# Side-chain changes in a minibinder against a Nonomuraea mobile element protein

The binder covers a patch of strands and loops on a mobile element protein from Nonomuraea. This surface includes both ends of the target chain and mixes acidic with hydrophobic side chains.

Target sequence: MGINVELLRHEPPARPLAKGKRQERPVFTVLEQVIDWDGLLPQLLGRVYNSGRTPTIDRIDPHGYVIFDEAQVRSLLVELPQLAKVAHEESEQQMVRELQRLSTACLATPGLQLCFNGD

The 64-residue minibinder meets it with two helices and the loop between them.

Starting design: METEIERQKRRLRRRLNKILRAFDRTVQLNDETVPDIPPDLPPELREVADEYLREKEELERQSQ

In silico complex, binder last:
């Protein structure tokens, strides 16, 4: 299992936080997810890393997680053709298509975010 | 300052959390605690989780 991709909706606290308190961890509802069973996404990301053409993709951390907001997802969607150029196997091409699908879904509804969940 | 063993333990907790989150969308992102592994985890996920649990136990022996 490599880097899983998750379409998130941020959930406000069920009750207002006490004055002066902040929620230390955001709560998200996972609307959709793509499970990277075969670890394809880290391999694909490595092929474009630091190429100068994929600055948003380069922010994806295979050893942590990152959550992209709307502006970052717009940039990601622009960069995805560069990732498609290095996807040689059908399974790799399918992964890029899933990223395109989730990025488009993220932008179709205001307030959604896209998470890349590595380890 | 976090030691190398503590860093490796935190990485394994993140891996376990990722596996459980893939199984159960209500599991929140977490690298601070080790969640209980449900007995009904699908075989492909259980195999991966068991590998990480063995690594975690080995690291705990090294730190004690």
């Amino acid at each position: 299992m490599g880097i899983n991709v998750e379409l998130l909706r941020h959930e406000p606290p069920a009750r207002p936080l006490a004055k002066g308190k902040r929620q230390e961890r955001p709560v998200f509802t996972v609307l959709e997810q793509v499970i990277d069973w075969d670890g394809l996404l880290p391999q694909l990301l490595g092929r474009v890393y630091n190429s100068g053409r994929t600055p948003t993709i380069d922010r994806i951390d295979p050893h942590g997680y990152v959550i992209f907001d709307e502006a970052q997802v717009r940039s990601l969607l622009v960069e995805l053709p560069q990732l498609a150029k290095v996807a040689h196997e059908e399974s790799e091409q399918q992964m890029v298509r899933e990223l395109q699908r989730l990025s488009t879904a993220c932008l179709a509804t205001p307030g959604l975010q896209l998470c890349f969940n590595g380890d | 300052m976090e030691t190398e063993i503590e860093r490796q333990k935190r990485r394994l907790r993140r891996r376990l959390n990722k596996i459980l989150r893939a199984f159960d969308r209500t599991v929140q992102l977490n690298d601070e605690t080790v969640p209980d592994i449900p007995p009904d985890l699908p075989p492909e996920l259980r195999e991966v989780a068991d590998e990480y649990l063995r690594e975690k136990e080995e690291l705990e022996r090294q730190s004690q």

All structures and binding outcomes here are computed, not measured. Each mutant is built on and compared with the working design, meaning the best so far. Changes are always in the binder.

## Mutant 1

Q: Arg21 in helix 1 forms a salt bridge with target Glu6, while loop residue Gln28 grazes target Pro26, Val27 and Phe28. What do Arg21 to Gln and Gln28 to Leu do?

A: Predicted binding is reduced, and no reliable pose emerges. Losing the charge pair may matter, but either change could be responsible.

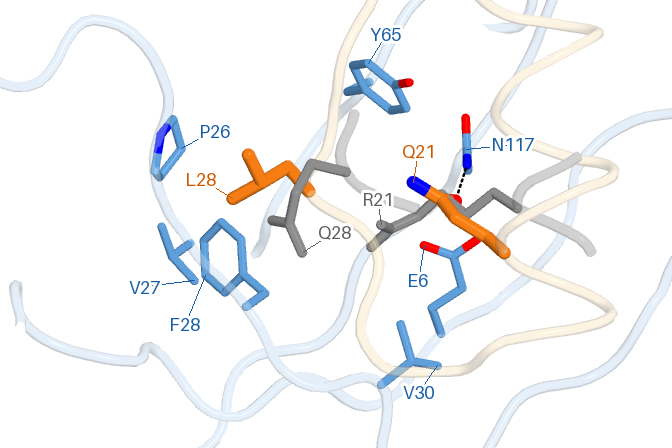
Arg21 to Gln and Gln28 to Leu, old side chains gray and new orange, with target residues including Glu6 and Val27 in blue. Dashes in these pictures mark polar contacts in a single prediction; the description keeps to bonds found in a majority of the models.

## Mutant 2

Q: Lys18 in helix 1 pairs with target Asp119, hydrogen-bonds to the Gly2 backbone and touches Met1, Asn117 and Gly118. Binder loop residue Asn30 brushes target Arg25. How do Lys18 to Leu and Asn30 to Lys fare?

A: The mutant is predicted to bind far worse, with uncertain placement. Leucine cannot make lysine's polar links to the target's two ends, a plausible but unisolated cause.

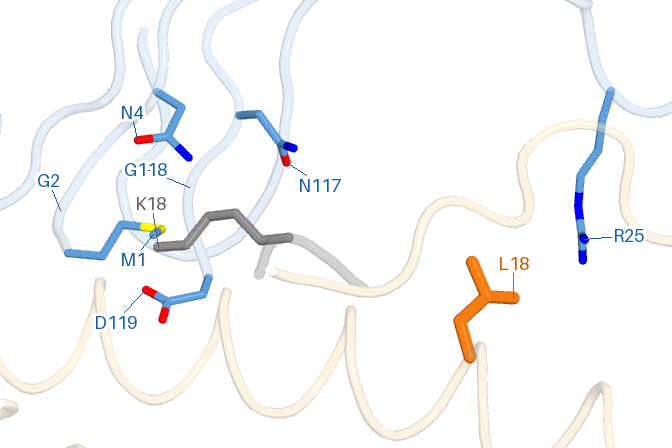
Lys18 to Leu, overlaid on the earlier pose, near target Met1, Gly2 and Asp119.

## Mutant 3

Q: The binder's loop residue Arg25 rests on target Val30 and hydrogen-bonds to the Leu31 backbone. What about Arg25 to Tyr?

A: It is predicted to impair binding. The pose is unresolved, though a bulky ring may fit poorly here.

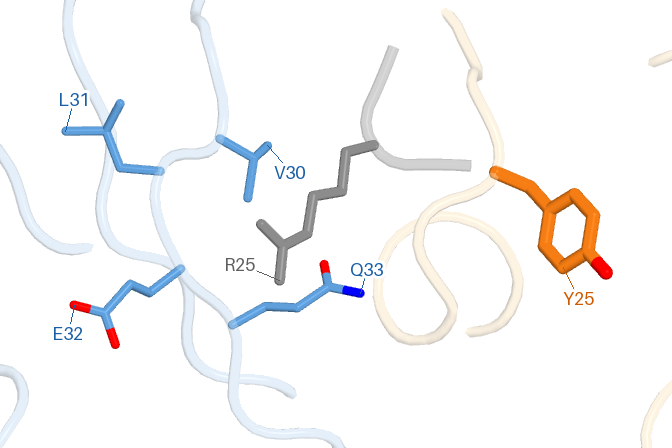
Arg25 to Tyr, overlaid on the earlier pose, near target Val30 and Leu31.

## Mutant 4

Q: Binder Glu32 in the loop skims target Arg25, and Tyr52 in helix 2 skims target Asp119. What follows from Glu32 to Val with Tyr52 to Met?

A: Predicted binding is greatly reduced, leaving no dependable pose. Such light contacts do not explain so large a loss.

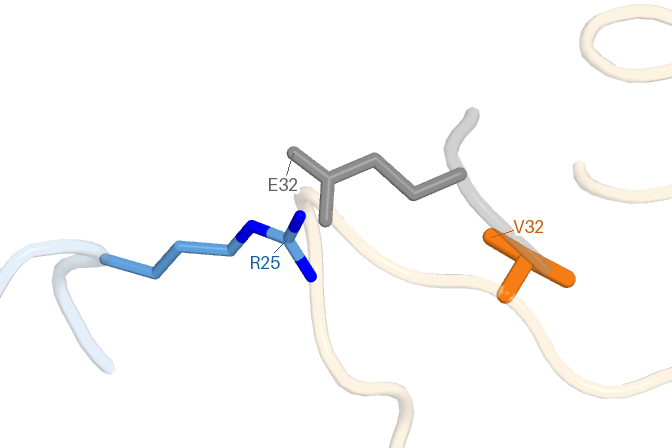
Glu32 to Val, overlaid on the earlier pose, beside target Arg25.

## Mutant 5

Q: Arg21 to Glu reverses the charge facing target Glu6. What happens?

A: Predicted binding is reduced. The placement is uncertain, but repulsion between the two acids is a likely reason.

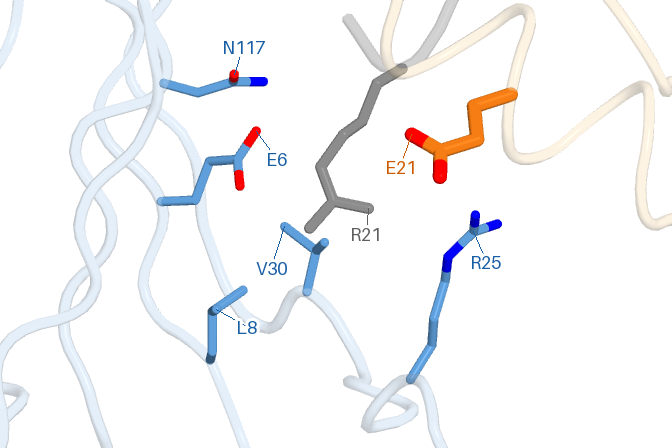
Arg21 to Glu, overlaid on the earlier pose, near target Glu6 and Leu8.

## Mutant 6

Q: What if Arg21 to Phe replaces the partner of target Glu6 with an aromatic ring?

A: This mutant is predicted to bind worse, without a clear pose. Hydrophobic bulk apparently cannot stand in for the salt bridge.

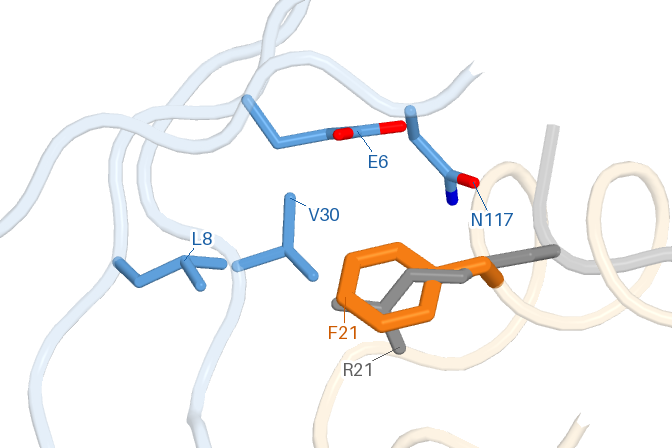
Arg21 to Phe near target Glu6, Leu8 and Val30.

## Mutant 7

Q: How does Arg21 to Ser, a small polar replacement opposite target Glu6, perform?

A: It is predicted to impair binding and yields no trustworthy pose. Serine probably lacks the reach, as well as the charge, to engage that acid.

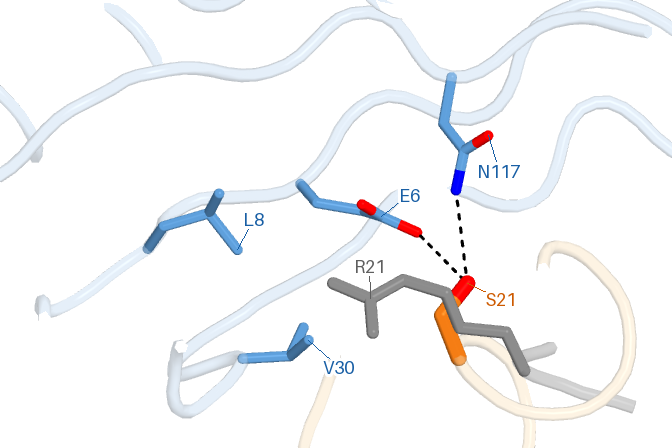
Arg21 to Ser near target Glu6 and Asn117.

## Mutant 8

Q: Glu51 in helix 2 has no lasting target contact. What does Glu51 to Gln do?

A: Predicted binding is essentially unchanged, and the change is not kept. Gln51 also stays off the target. Binder Arg21 gains contacts with target Val30 and Gln33, to no evident benefit.

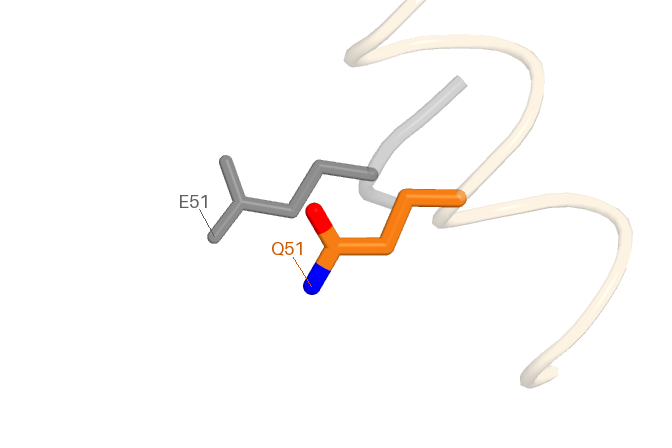
Glu51 to Gln, with no target residue close enough to draw.

## Mutant 9

Q: Binder Arg21 pairs with target Glu6, and Leu45 in helix 2 lies against target Trp37. What of Arg21 to Lys with Leu45 to Pro?

A: Predicted binding is reduced, and the pose is unsettled. Lysine keeps the charge but is shorter, while proline may distort the helix; either could contribute.

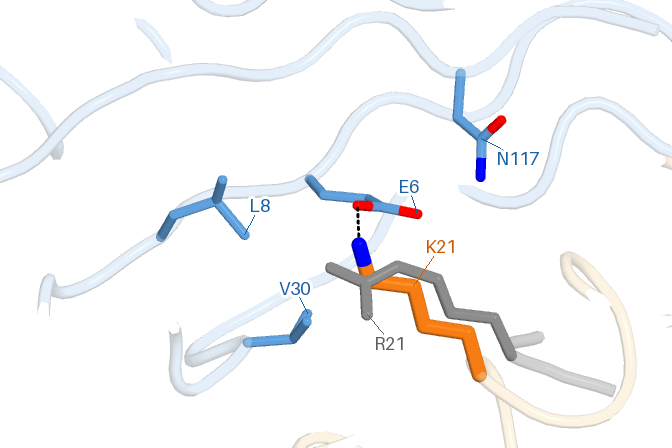
Arg21 to Lys near target Glu6 and Leu8.

## Mutant 10

Q: Arg11 in helix 1 grazes target Asp119, as binder Asn30 does target Arg25. How do Arg11 to Asn and Asn30 to Gln compare?

A: The pair is predicted to impair binding, with no reliable placement. Removing positive charge near target Asp119 is one possible cause.

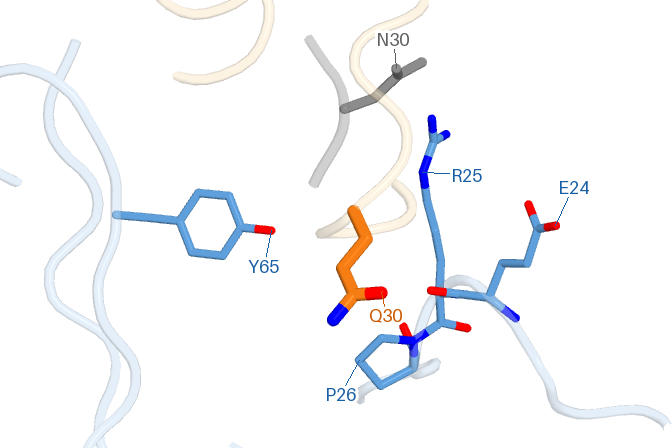
Asn30 to Gln, overlaid on the earlier pose, near target Arg25 and Pro26.

## Mutant 11

Q: Binder Arg25 contacts target Val30 and the Leu31 backbone. What does Arg25 to Pro bring?

A: Predicted binding is improved, and this becomes the working design. Proline gives up the hydrogen bond to target Leu31 but stays against Val30, while binder Leu29 gains contact with target Cys115. The rigid ring may hold the loop in a suitable shape.

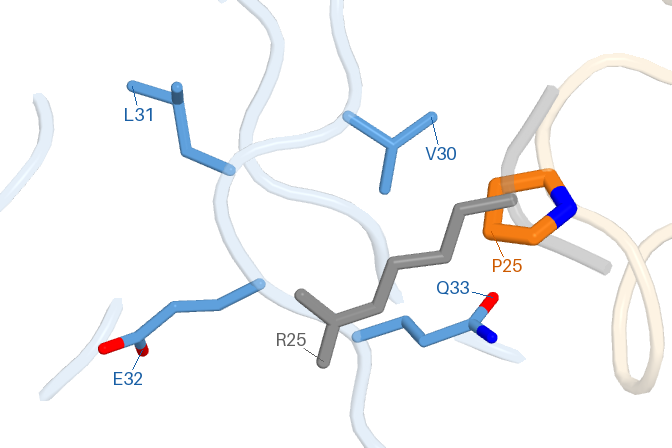
Arg25 to Pro beside target Val30 and Leu31.

## Mutant 12

Q: Loop residue Leu29 sits against target Tyr65, Cys115 and Asn117; Glu44 in helix 2 now has no stable contact. What about Leu29 to Lys with Glu44 to Lys?

A: The mutant is predicted to bind worse. Lys29 retains only target Tyr65, Lys44 reaches target Trp37, and binder Ala22 loses target Met1 and Gln33. Poorer packing around the loop may outweigh the added contact.

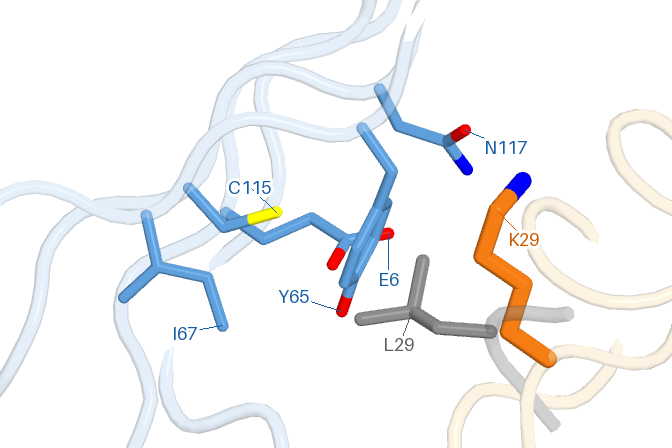
Leu29 to Lys near target Tyr65, Cys115 and Asn117.

## Mutant 13

Q: Neither Asp50 nor Lys56 in helix 2 consistently touches the target. What comes of Asp50 to Glu and Lys56 to Tyr?

A: Together they are predicted to improve binding, and both are carried forward, though neither new residue holds a target contact. Binder Arg11, Lys18 and Ala22 gain contacts with target Asp119, Asn4 and Ile35 respectively, while binder Leu29 loses target Cys115. The benefit may be indirect.

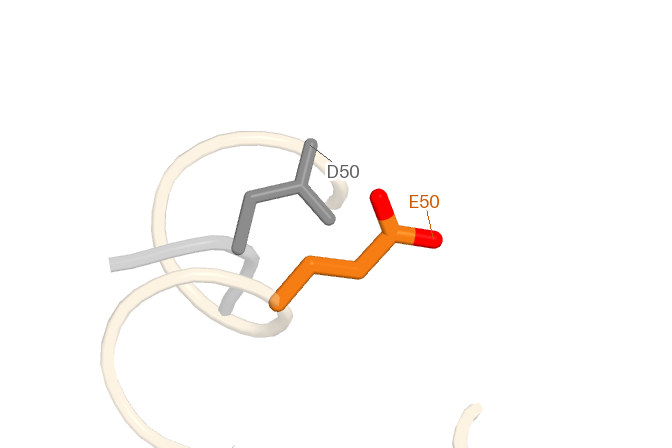
Asp50 to Glu, with no target residue near enough to show.

## Mutant 14

Q: Binder Arg21 pairs with target Glu6, and binder Leu29 leans on target Tyr65. What do Arg21 to Leu and Leu29 to Arg do?

A: Predicted binding is reduced. Arg29 takes over the salt bridge and still touches target Tyr65, while the Leu21 backbone hydrogen-bonds to target Gln33. Contacts along helix 1 also shift, so the charge may be better placed at position 21.

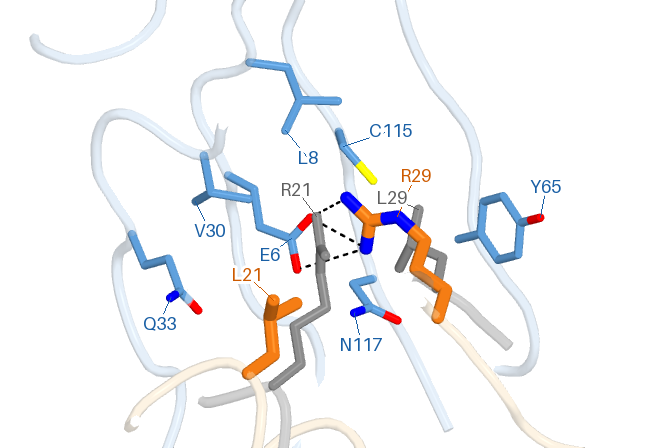
Arg21 to Leu and Leu29 to Arg near target Glu6, Gln33 and Tyr65.

## Mutant 15

Q: Val48 in helix 2 makes no persistent target contact. How does Val48 to Arg fare?

A: Predicted binding is greatly improved, and the change joins the working design. Arg48 lies against target Trp37, probably because its long side chain spans a gap that valine cannot; arginine also suits aromatic faces. Binder Arg11 gains a salt bridge with target Asp119, and binder Arg14 gains hydrogen bonds to target Gly64 and Asn117, although some earlier bonds to the target backbone disappear.

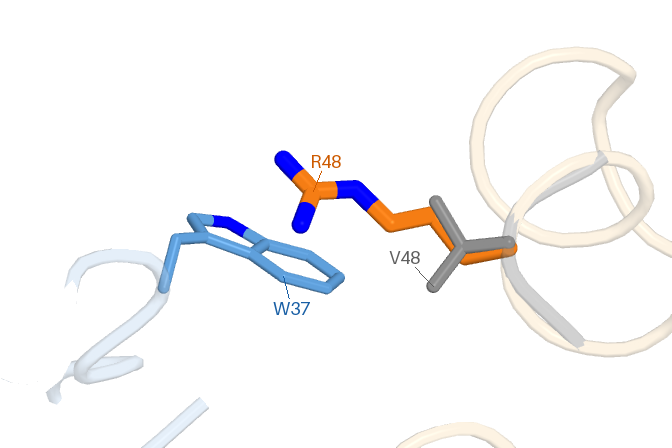
Val48 to Arg beside target Trp37, with the old binder overlaid on the new pose.

## Mutant 16

Q: Binder Pro25 meets target Val30 through packing and a backbone hydrogen bond. Binder Gln28 touches target Val27 and bonds to the Phe28 backbone. What about Pro25 to Arg with Gln28 to Tyr?

A: This mutant is predicted to bind far worse. The arginine keeps target Val30 and adds a bond to Leu31; the tyrosine covers target Arg25, Pro26 and Val27 but lacks the bond to Phe28. That loss and a more flexible loop may both contribute.

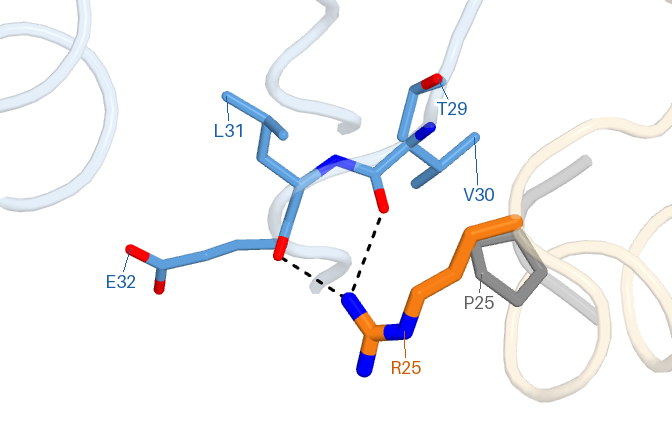
Pro25 to Arg near target Val30 and Leu31.

## Mutant 17

Q: Arg14 in helix 1 hydrogen-bonds to target Gly64, Asn117 and Gly118, while binder Pro25 sits on target Val30. What follows from Arg14 to Tyr and Pro25 to Leu?

A: Predicted binding is sharply reduced, with no dependable pose. Losing arginine's hydrogen bonds, proline's rigidity or both could explain it.

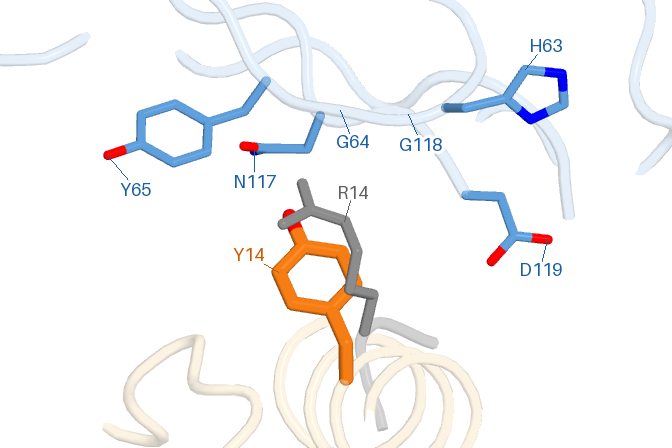
Arg14 to Tyr near target Gly64, Asn117 and Gly118.

## Mutant 18

Q: Binder Leu45 rests on target Trp37, and binder Tyr52 brushes target Met1. What do Leu45 to Lys and Tyr52 to Val do?

A: They are predicted to impair binding severely. Lys45 still touches target Trp37, Val52 has no stable contact, and binder Arg11 loses its salt bridge as the bonds of binder Arg14 rearrange. Altered packing in helix 2 may shift helix 1.

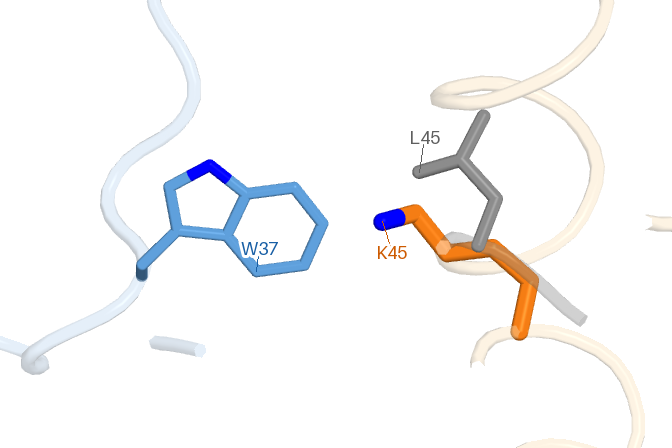
Leu45 to Lys beside target Trp37.

## What the predictions favor

The best design overall is mutant 15, which carries Arg25 to Pro, Val48 to Arg, Asp50 to Glu and Lys56 to Tyr. It is predicted to bind far better than the start, with a confidently modelled interface.

Final design: METEIERQKRRLRRRLNKILRAFDPTVQLNDETVPDIPPDLPPELRERAEEYLREYEELERQSQ

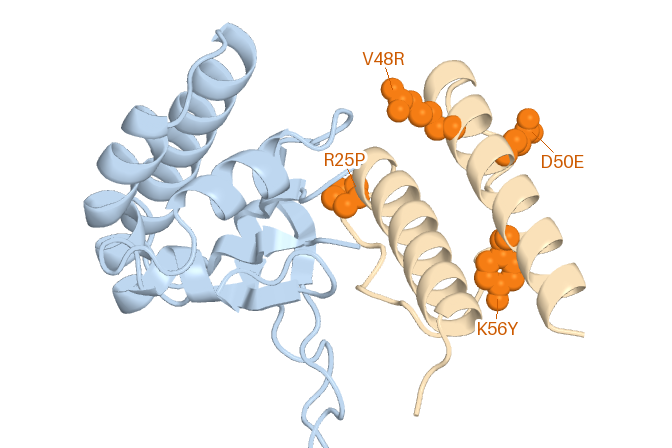
The final complex, target pale blue and binder pale orange, with side chains that differ from the start as orange spheres.

On helix 1, the predictions favor long, positive side chains. Binder Arg11, Arg14, Arg15 and Lys18 gather around target Asp119, supplying salt bridges and hydrogen bonds to it and its neighbors, while binder Arg21 pairs with target Glu6.

In the binder's loop, they favor proline at 25 against target Val30, alongside a hydrogen-bonding Gln28 at the target Phe28 backbone, hydrophobic Leu29 on target Tyr65 and acidic Glu32 facing target Arg25. On helix 2, they favor Leu45 and a long-reaching Arg48 against target Trp37.

They argue against acidic or neutral replacements for Arg21 and against tyrosine at binder position 25. Replacing binder Arg14, Lys18, Leu45 or Tyr52 also looks risky, although that evidence comes only from paired changes.